User: The target is Small protein A (TmRNA-binding) from Beggiatoa, possibly just one domain of it, and the binder is a nanobody.

Target sequence: MIRHFFLTLVFMFGLTACGGSPINQANYDKIADDMPYSEVVKILGEPTRKDSSGINVGGFGLSGTEAEWEVEGIKINVVFVNDKVKIKNFKKQ

Starting nanobody: QVQLQESGGGLVQAGGSLRLSCTASGRTLSDYIMGWFRQAPGKDREFVAAIFWSSGKTDNAGSVKGRFTISRDNAKNTVYLQMNSLKPEDTAVYYCAALRLLGGSISLGIIYWGQGTQVTVSS

A model of the two together, with the target as the first chain:
Amino acid sequence: MIRHFFLTLVFMFGLTACGGSPINQANYDKIADDMPYSEVVKILGEPTRKDSSGINVGGFGLSGTEAEWEVEGIKINVVFVNDKVKIKNFKKQ
Amino acid sequence: QVQLQESGGGLVQAGGSLRLSCTASGRTLSDYIMGWFRQAPGKDREFVAAIFWSSGKTDNAGSVKGRFTISRDNAKNTVYLQMNSLKPEDTAVYYCAALRLLGGSISLGIIYWGQGTQVTVSS
């Protein structure tokens, strides 16, 4: 009973994974200035590509992350500075 | 390439004010953080203030908070440092810096420096 129920839940999650990509205009519009990276991931999912870097000069510390979500005909790019959204872009082909 | 030209340094009495200017040429600054750093003789270069060009958001070092104000003029590609209530310990060479935020394969590790301008605060 429990093992069959567990296999059924996994199969049902696979079958109920219908619908469109979370990478769309509506979800892009939910991304706010100063939003933490973790909240953006809750909206868009894990990025297709992510690149991070940092500087520390004279006591000025800055971390930067550029993340990209790409699906067919849609590209979302978000730049984070110190874990917070600073720039976002939406492109549709 | 960004080229930076500072001006406005000089000699001033303690309690006085100065305004530094830094004009950038060569590229638009929309992807940049502009900043001021300073270096006193025998000391490491230290952060003073920064401005995100596109948003206008600023950050100041604790030691100058409330006394120094960074600002920008988009039309002139110029960043300013208004320095009030100057103290002898503010004596240093002040450097303008441009730090790139975006640009495909370009990272935050690229910094362009000006030549520096001397500020001397007499007691």
């Amino acid at each position: 009973m429990i093992r069959h129920f567990f296999l059924t839940l996994v199969f049902m999650f696979g079958l109920t994974a219908c619908g469109g990509s979370p990478i769309n205009q509506a979800n892009y519009d939910k991304i706010a200035d100063d939003m933490p990276y973790s909240e953006v991931v809750k909206i868009l999912g894990e990025p297709t590509r992510k690149d991070s870097s940092g500087i520390n000069v004279g006591g000025f510390g800055l971390s930067g992350t550029e993340a990209e979500w790409e699906v067919e005909g849609i590209k979302i790019n978000v730049v984070f500075v110190n874990d917070k959204v600073k720039i976002k872009n939406f492109k549709k082909q | 390439q960004v080229q930076l030209q500072e001006s406005g340094g000089g000699l001033v009495q303690a309690g006085g004010s100065l305004r530094l200017s830094c004009t950038a040429s060569g590229r638009t600054l929309s992807d940049y953080i502009m900043g001021w750093f300073r270096q006193a003789p025998g000391k490491d270069r230290e952060f003073v203030a920064a401005i995100f060009w596109s948003s206008g958001k600023t950050d100041n070092a604790g030691s100058v908070k409330g006394r120094f104000t960074i600002s920008r003029d988009n039309a002139k590609n110029t960043v300013y440092l208004q320095m009030n209530s100057l103290k002898p310990e503010d004596t240093a060479v002040y450097y303008c810096a441009a730090l790139r935020l975006l640009g495909g394969s370009i990272s935050l590790g690229i910094i362009y420096w000006g030549q520096g301008t001397q500020v001397t605060v007499s007691s």

What is the site like?

Reply: It lies mostly on strands, with nonpolar target residues such as Ile55, Val57, Phe60, Val81 and Ile87 alongside charged Glu66 and Lys86. A loop adds Asp33 and Asp34. Numbering is sequential along each chain and follows no antibody scheme. All structures and outcomes here are computed predictions, untested by experiment.

User: Each trial is compared with the parent, the best design so far. What do I33Y in CDR1 and K57S in CDR2 do?

Reply: Predicted affinity is higher, and this becomes the parent. The starting nanobody has no reliable placement, but now Tyr33 rests against target Leu62 and Val81, while Ser57 grazes target Asp34 and Lys86. A broader ring and less positive charge near that lysine may both help.

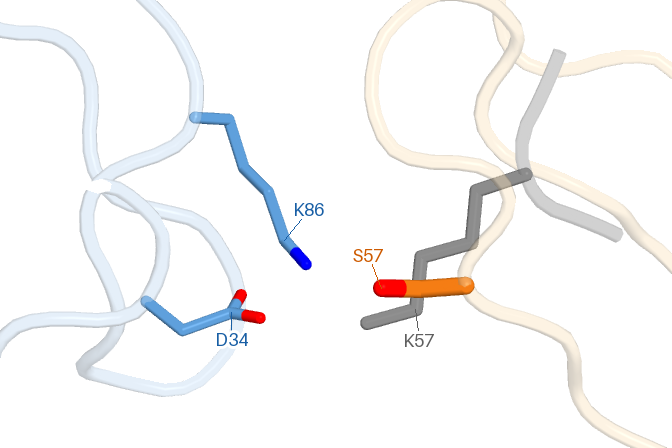
K57S near target Asp34 and Lys86, with the old side chain gray, the new one orange and target residues blue. These views use one predicted model apiece and draw its polar contacts as dashes; the text counts only contacts that most of the models share.

User: What about F52L in CDR2, with L101F and I106L in CDR3?

Reply: The variant underperforms in silico and cannot be placed with confidence. In the parent, Phe52 meets target Lys86 and Ile87, Leu101 meets target Val81, and Ile106 meets target Ile55 and Gly64. All the replacements are hydrophobic, so shape probably matters too.

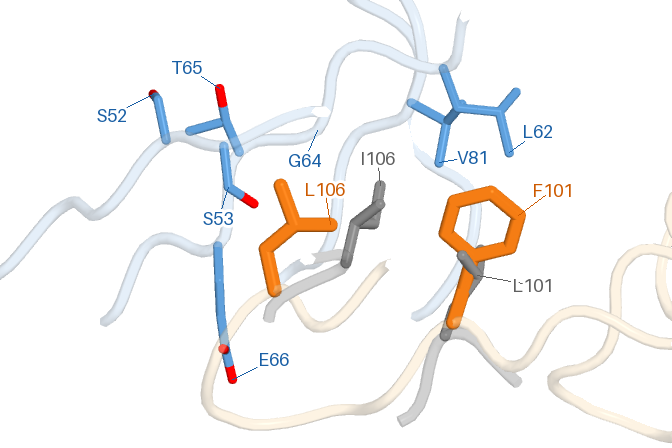
I106L and L101F laid onto the parent's pose, near target Gly64 and Val81.

User: And Y33I with S55T in CDR2?

Reply: This is a poorer predicted binder, with no dependable pose. The reversion removes the ring lying against target Leu62 and Val81. That seems the likelier cause, since binder Ser55 only brushes target Asp33, but the mutations are not tested separately.

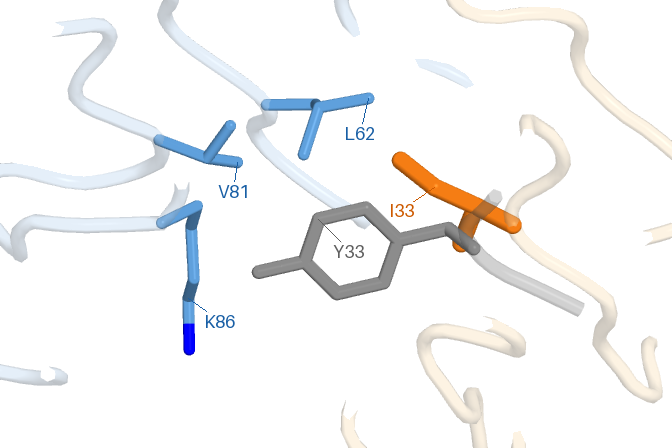
Y33I beside target Leu62, Val81 and Lys86.

User: How do Y33V and F52R fare?

Reply: The design is far less likely to bind, by the model, and its placement is uncertain. Valine has less reach than tyrosine toward target Leu62 and Val81. Arginine replaces a ring resting on target Lys86 and Ile87 with a charge that the lysine may repel.

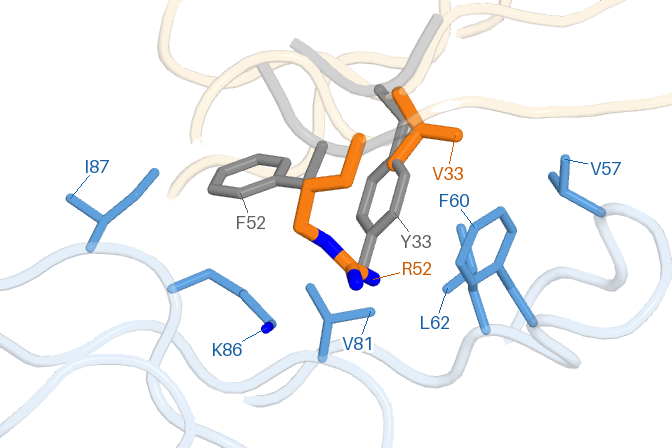
F52R and Y33V with target Leu62, Val81, Lys86 and Ile87.

User: What happens with A50Y and S57K in CDR2, plus G109Y in CDR3?

Reply: Predicted affinity is lower, and no clear pose emerges. The parent's Ala50 touches target Phe60, and its Gly109 skims target Ile55, so tyrosines might crowd these spots. Restoring binder Lys57 also returns a positive charge to the neighborhood of target Lys86.

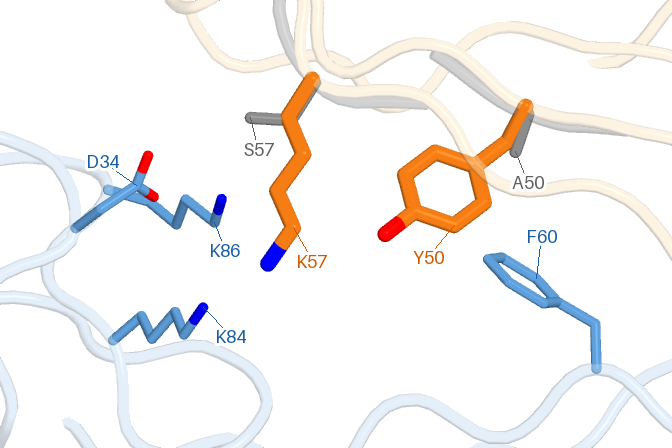
A50Y and S57K laid onto the parent's pose, near target Asp34, Phe60 and Lys86.

User: What about Y33I with F52K?

Reply: It is expected to be a weaker binder, again without a reliable placement. The rings that meet target Leu62, Val81, Lys86 and Ile87 are gone. Lysine is flexible and charged, and probably substitutes poorly for a flat nonpolar surface.

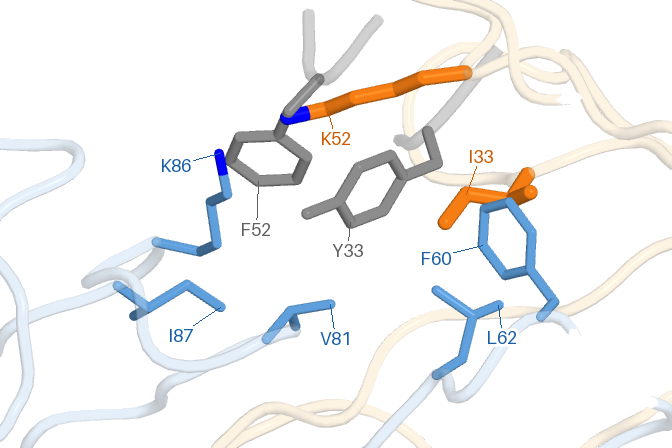
Y33I and F52K facing target Leu62, Val81, Lys86 and Ile87.

User: And F52D with I106A?

Reply: This pair underperforms in silico, leaving the pose unresolved. Aspartate could in principle attract target Lys86, but it sacrifices the ring's packing there and on target Ile87. Alanine also removes most of the side chain that meets target Ile55 and Gly64.

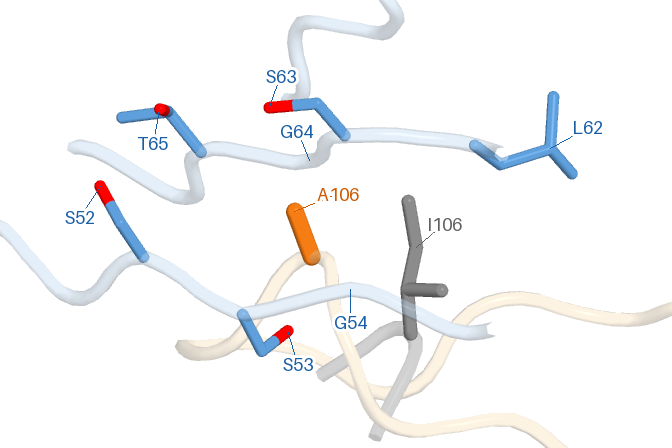
I106A laid onto the parent's pose, near target Gly54, Leu62 and Gly64.

User: What do D31N in CDR1 and G103P in CDR3 do?

Reply: They give a better predicted binder, and both carry forward. Asn31 settles against target Ile87, which Asp31 only grazed. Pro103 joins it there, whereas glycine had no lasting contact, and binder Leu108 gains contact with target Ile55. Proline may stiffen the loop while adding nonpolar surface, and neutral asparagine may suit that patch better than aspartate.

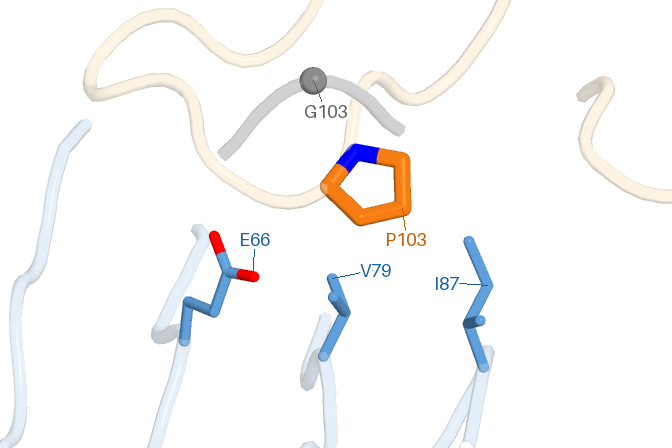
G103P beside target Glu66, Val79 and Ile87.

User: How about S55R with L108G and I111V in CDR3?

Reply: By the model, this variant is less likely to bind. Arg55 keeps serine's contact with target Asp33 and adds a salt bridge, and Val111, like isoleucine, meets target Val57. However, Gly108 loses leucine's packing on target Gly54, Ile55, Leu62 and Gly64. The pose shifts, bringing binder Tyr33 onto target Leu62 but breaking a backbone hydrogen bond between binder Phe47 and target Gly58. The losses apparently outweigh the salt bridge.

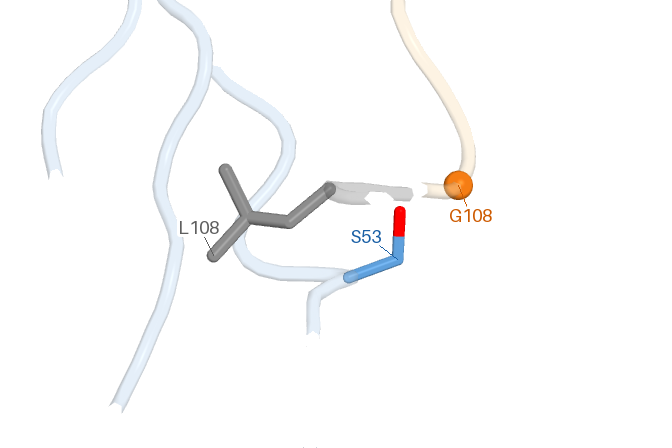
L108G near target Ser53, with the parent laid onto the new pose.

User: What about L101R and L108F?

Reply: Predicted affinity is far lower, with no trustworthy pose. The parent's Leu101 sits among target Val81, Lys86 and Ile87, where arginine would probably bury a charge beside a like charge. Phenylalanine may also fit poorly where Leu108 lies against target Ile55 and Leu62.

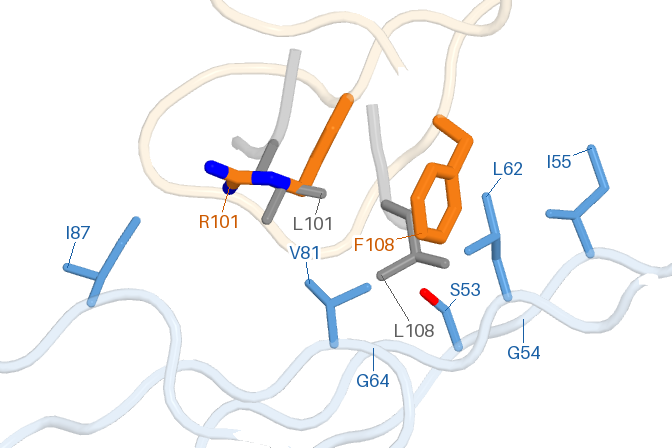
L108F and L101R with target Ile55, Leu62, Val81 and Ile87.

User: And Y33V together with S57K?

Reply: The result is a poorer predicted binder whose position is uncertain. In this parent, Tyr33 leans on target Val81 and Lys86, and Ser57 hydrogen-bonds to that lysine. Valine offers less surface, and a charged lysine side chain cannot accept such a bond.

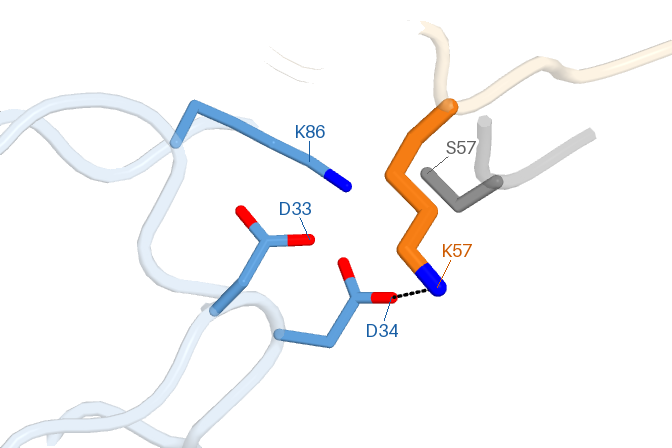
S57K near target Asp33, Asp34 and Lys86.

User: What comes of L101F with I111L?

Reply: The design underperforms in silico. Phe101 keeps leucine's contact with target Val81 but loses target Lys86 and Ile87, while Leu111 still meets target Val57. A backbone hydrogen bond to target Glu66 passes from binder Gly104 to Ile106, and binder Leu108 leaves target Gly64. This suggests that leucine fits position 101 better than a rigid ring does.

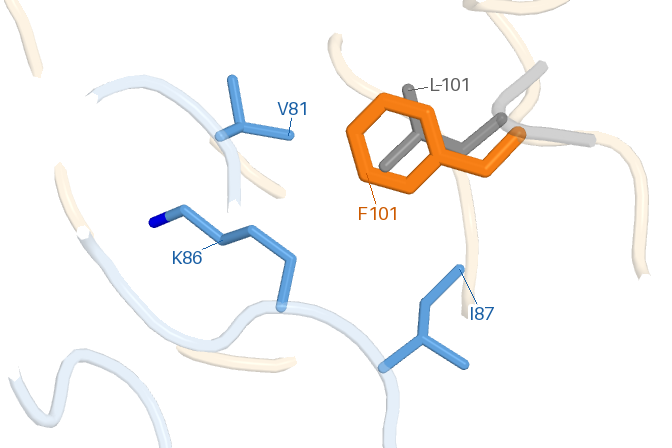
L101F beside target Val81, Lys86 and Ile87.

User: How do F52V and D59L in CDR2 fare with L99P in CDR3?

Reply: The variant is expected to be a much weaker binder, and it has no settled placement. Valine shrinks the side chain resting on target Lys86, and leucine replaces an aspartate touching target Phe60. Binder Leu99 only brushes target Ile55 and Leu62, but proline there could distort the base of CDR3.

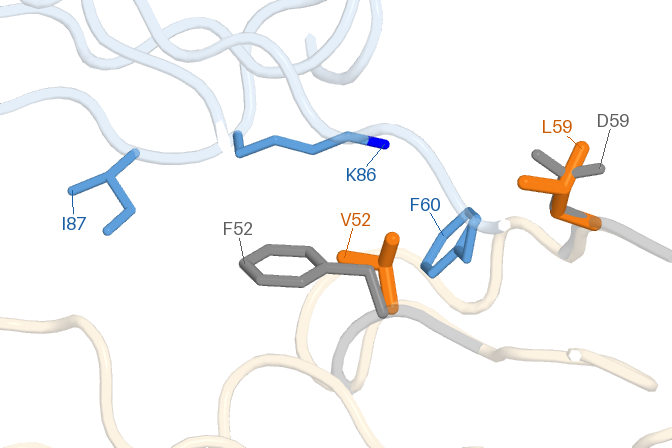
F52V and D59L laid onto the parent's pose, near target Phe60, Lys86 and Ile87.

User: What about F52W, L99Y and L108Q?

Reply: Predicted affinity is far higher, making this the new parent. Where phenylalanine met target Lys86, Trp52 also covers target Ile87 and hydrogen-bonds to the lysine's backbone. Tyr99 turns leucine's glancing contact into packing against target Ile55 and Val57. Gln108 gives up leucine's contacts, so those are evidently dispensable in this combination.

Binder Leu101 and Ile106 also reach target Val79, binder Trp113 moves from target Val57 to Gly58, and binder Phe47 loses its backbone bond to that glycine. The larger rings plausibly drive the gain, though no mutation is isolated.

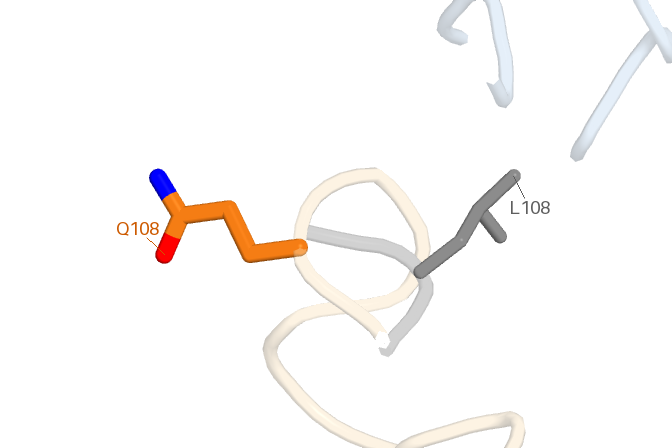
L108Q with the parent laid onto the new pose and no target residue close enough to draw.

User: And Y99E with P103S?

Reply: That makes a much poorer predicted binder, with a shifted pose. Glu99 keeps target Val57, reaches target Phe60 and hydrogen-bonds to the backbone of target Gly59, but loses target Ile55. Ser103 only skims target Val79, Ile87 and their neighbors, where proline sat snugly.

Binder Tyr33 gains target Val57, Phe60 and Leu62, yet binder Phe37 leaves target Val57 and Gly58, and binder Trp52 loses its backbone bond. Polar replacements seem ill suited to these nonpolar patches.

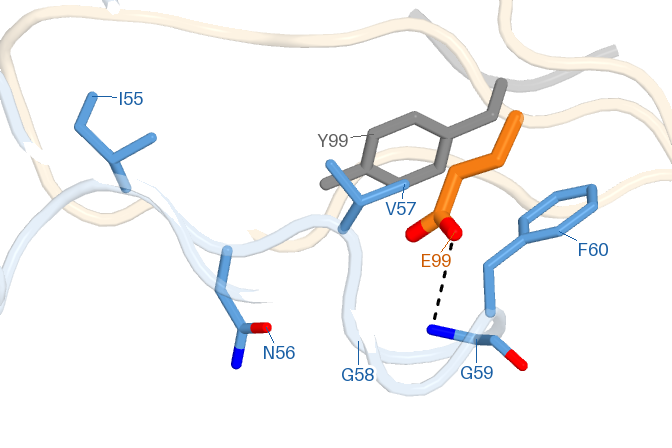
Y99E beside target Ile55, Val57, Gly59 and Phe60.

User: What do A50F, I110P and I111V do?

Reply: The variant outperforms the parent in silico and replaces it. Ala50 has no lasting contact in that parent, whereas Phe50 reaches target Val57 and Phe60, perhaps filling a gap. Val111 keeps isoleucine's contact with target Val57. Position 110 in CDR3 has no steady contact before or after, so contacts cannot explain any effect of proline. The earlier A50Y came with a different parent and companions, so its result need not mean that rings are too large here.

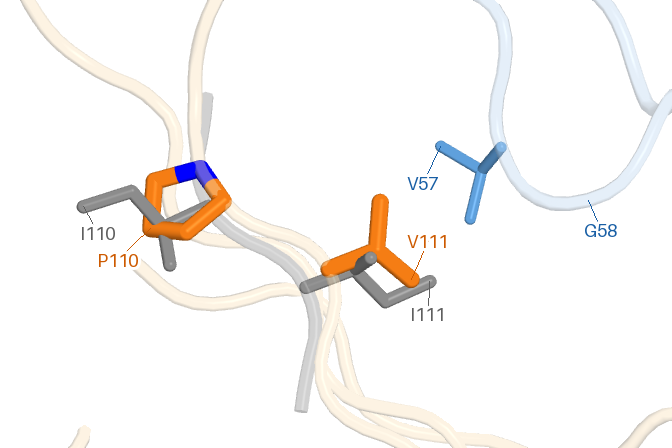
I111V and I110P with target Val57 and Gly58.

User: Which design is best overall?

Reply: The one just described, a far better predicted binder than the start, with a confidently modelled interface. It carries D31N, I33Y, A50F, F52W, K57S, L99Y, G103P, L108Q, I110P and I111V.

Final sequence: QVQLQESGGGLVQAGGSLRLSCTASGRTLSNYYMGWFRQAPGKDREFVAFIWWSSGSTDNAGSVKGRFTISRDNAKNTVYLQMNSLKPEDTAVYYCAAYRLLPGSISQGPVYWGQGTQVTVSS

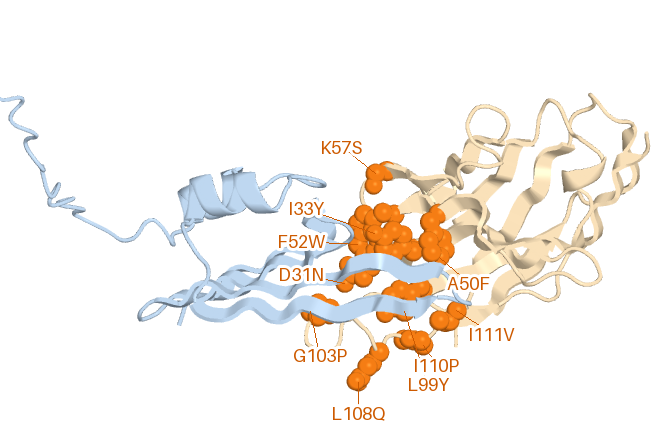
The final complex, with the target pale blue, the binder pale orange and side chains that differ from the start as orange spheres.

User: What does this target want from a binder?

Reply: The predictions favor broad nonpolar coverage of the strands, much of it aromatic. Binder Tyr33 covers target Leu62 and Val81, Trp52 covers target Lys86 and Ile87, and Tyr99 covers target Ile55 and Val57. Binder Phe50 and Val111, with framework Phe37, Phe47 and Trp113, gather around the target stretch from Val57 to Phe60.

Around target Val79 and Ile87, they favor aliphatic side chains, namely binder Leu101, Pro103 and Ile106, with neutral Asn31 alongside. Small residues supply hydrogen bonds: binder Ser55 to target Asp34, Ser57 to target Asp34 and Lys86, and the Gly104 backbone to target Glu66.

They disfavor losing the rings at binder positions 33 and 52, putting positive charge at 52, 57 or 101 near target Lys86, phenylalanine at 101, and proline or glutamate at 99. Because every trial combines mutations, each of these preferences is an inference.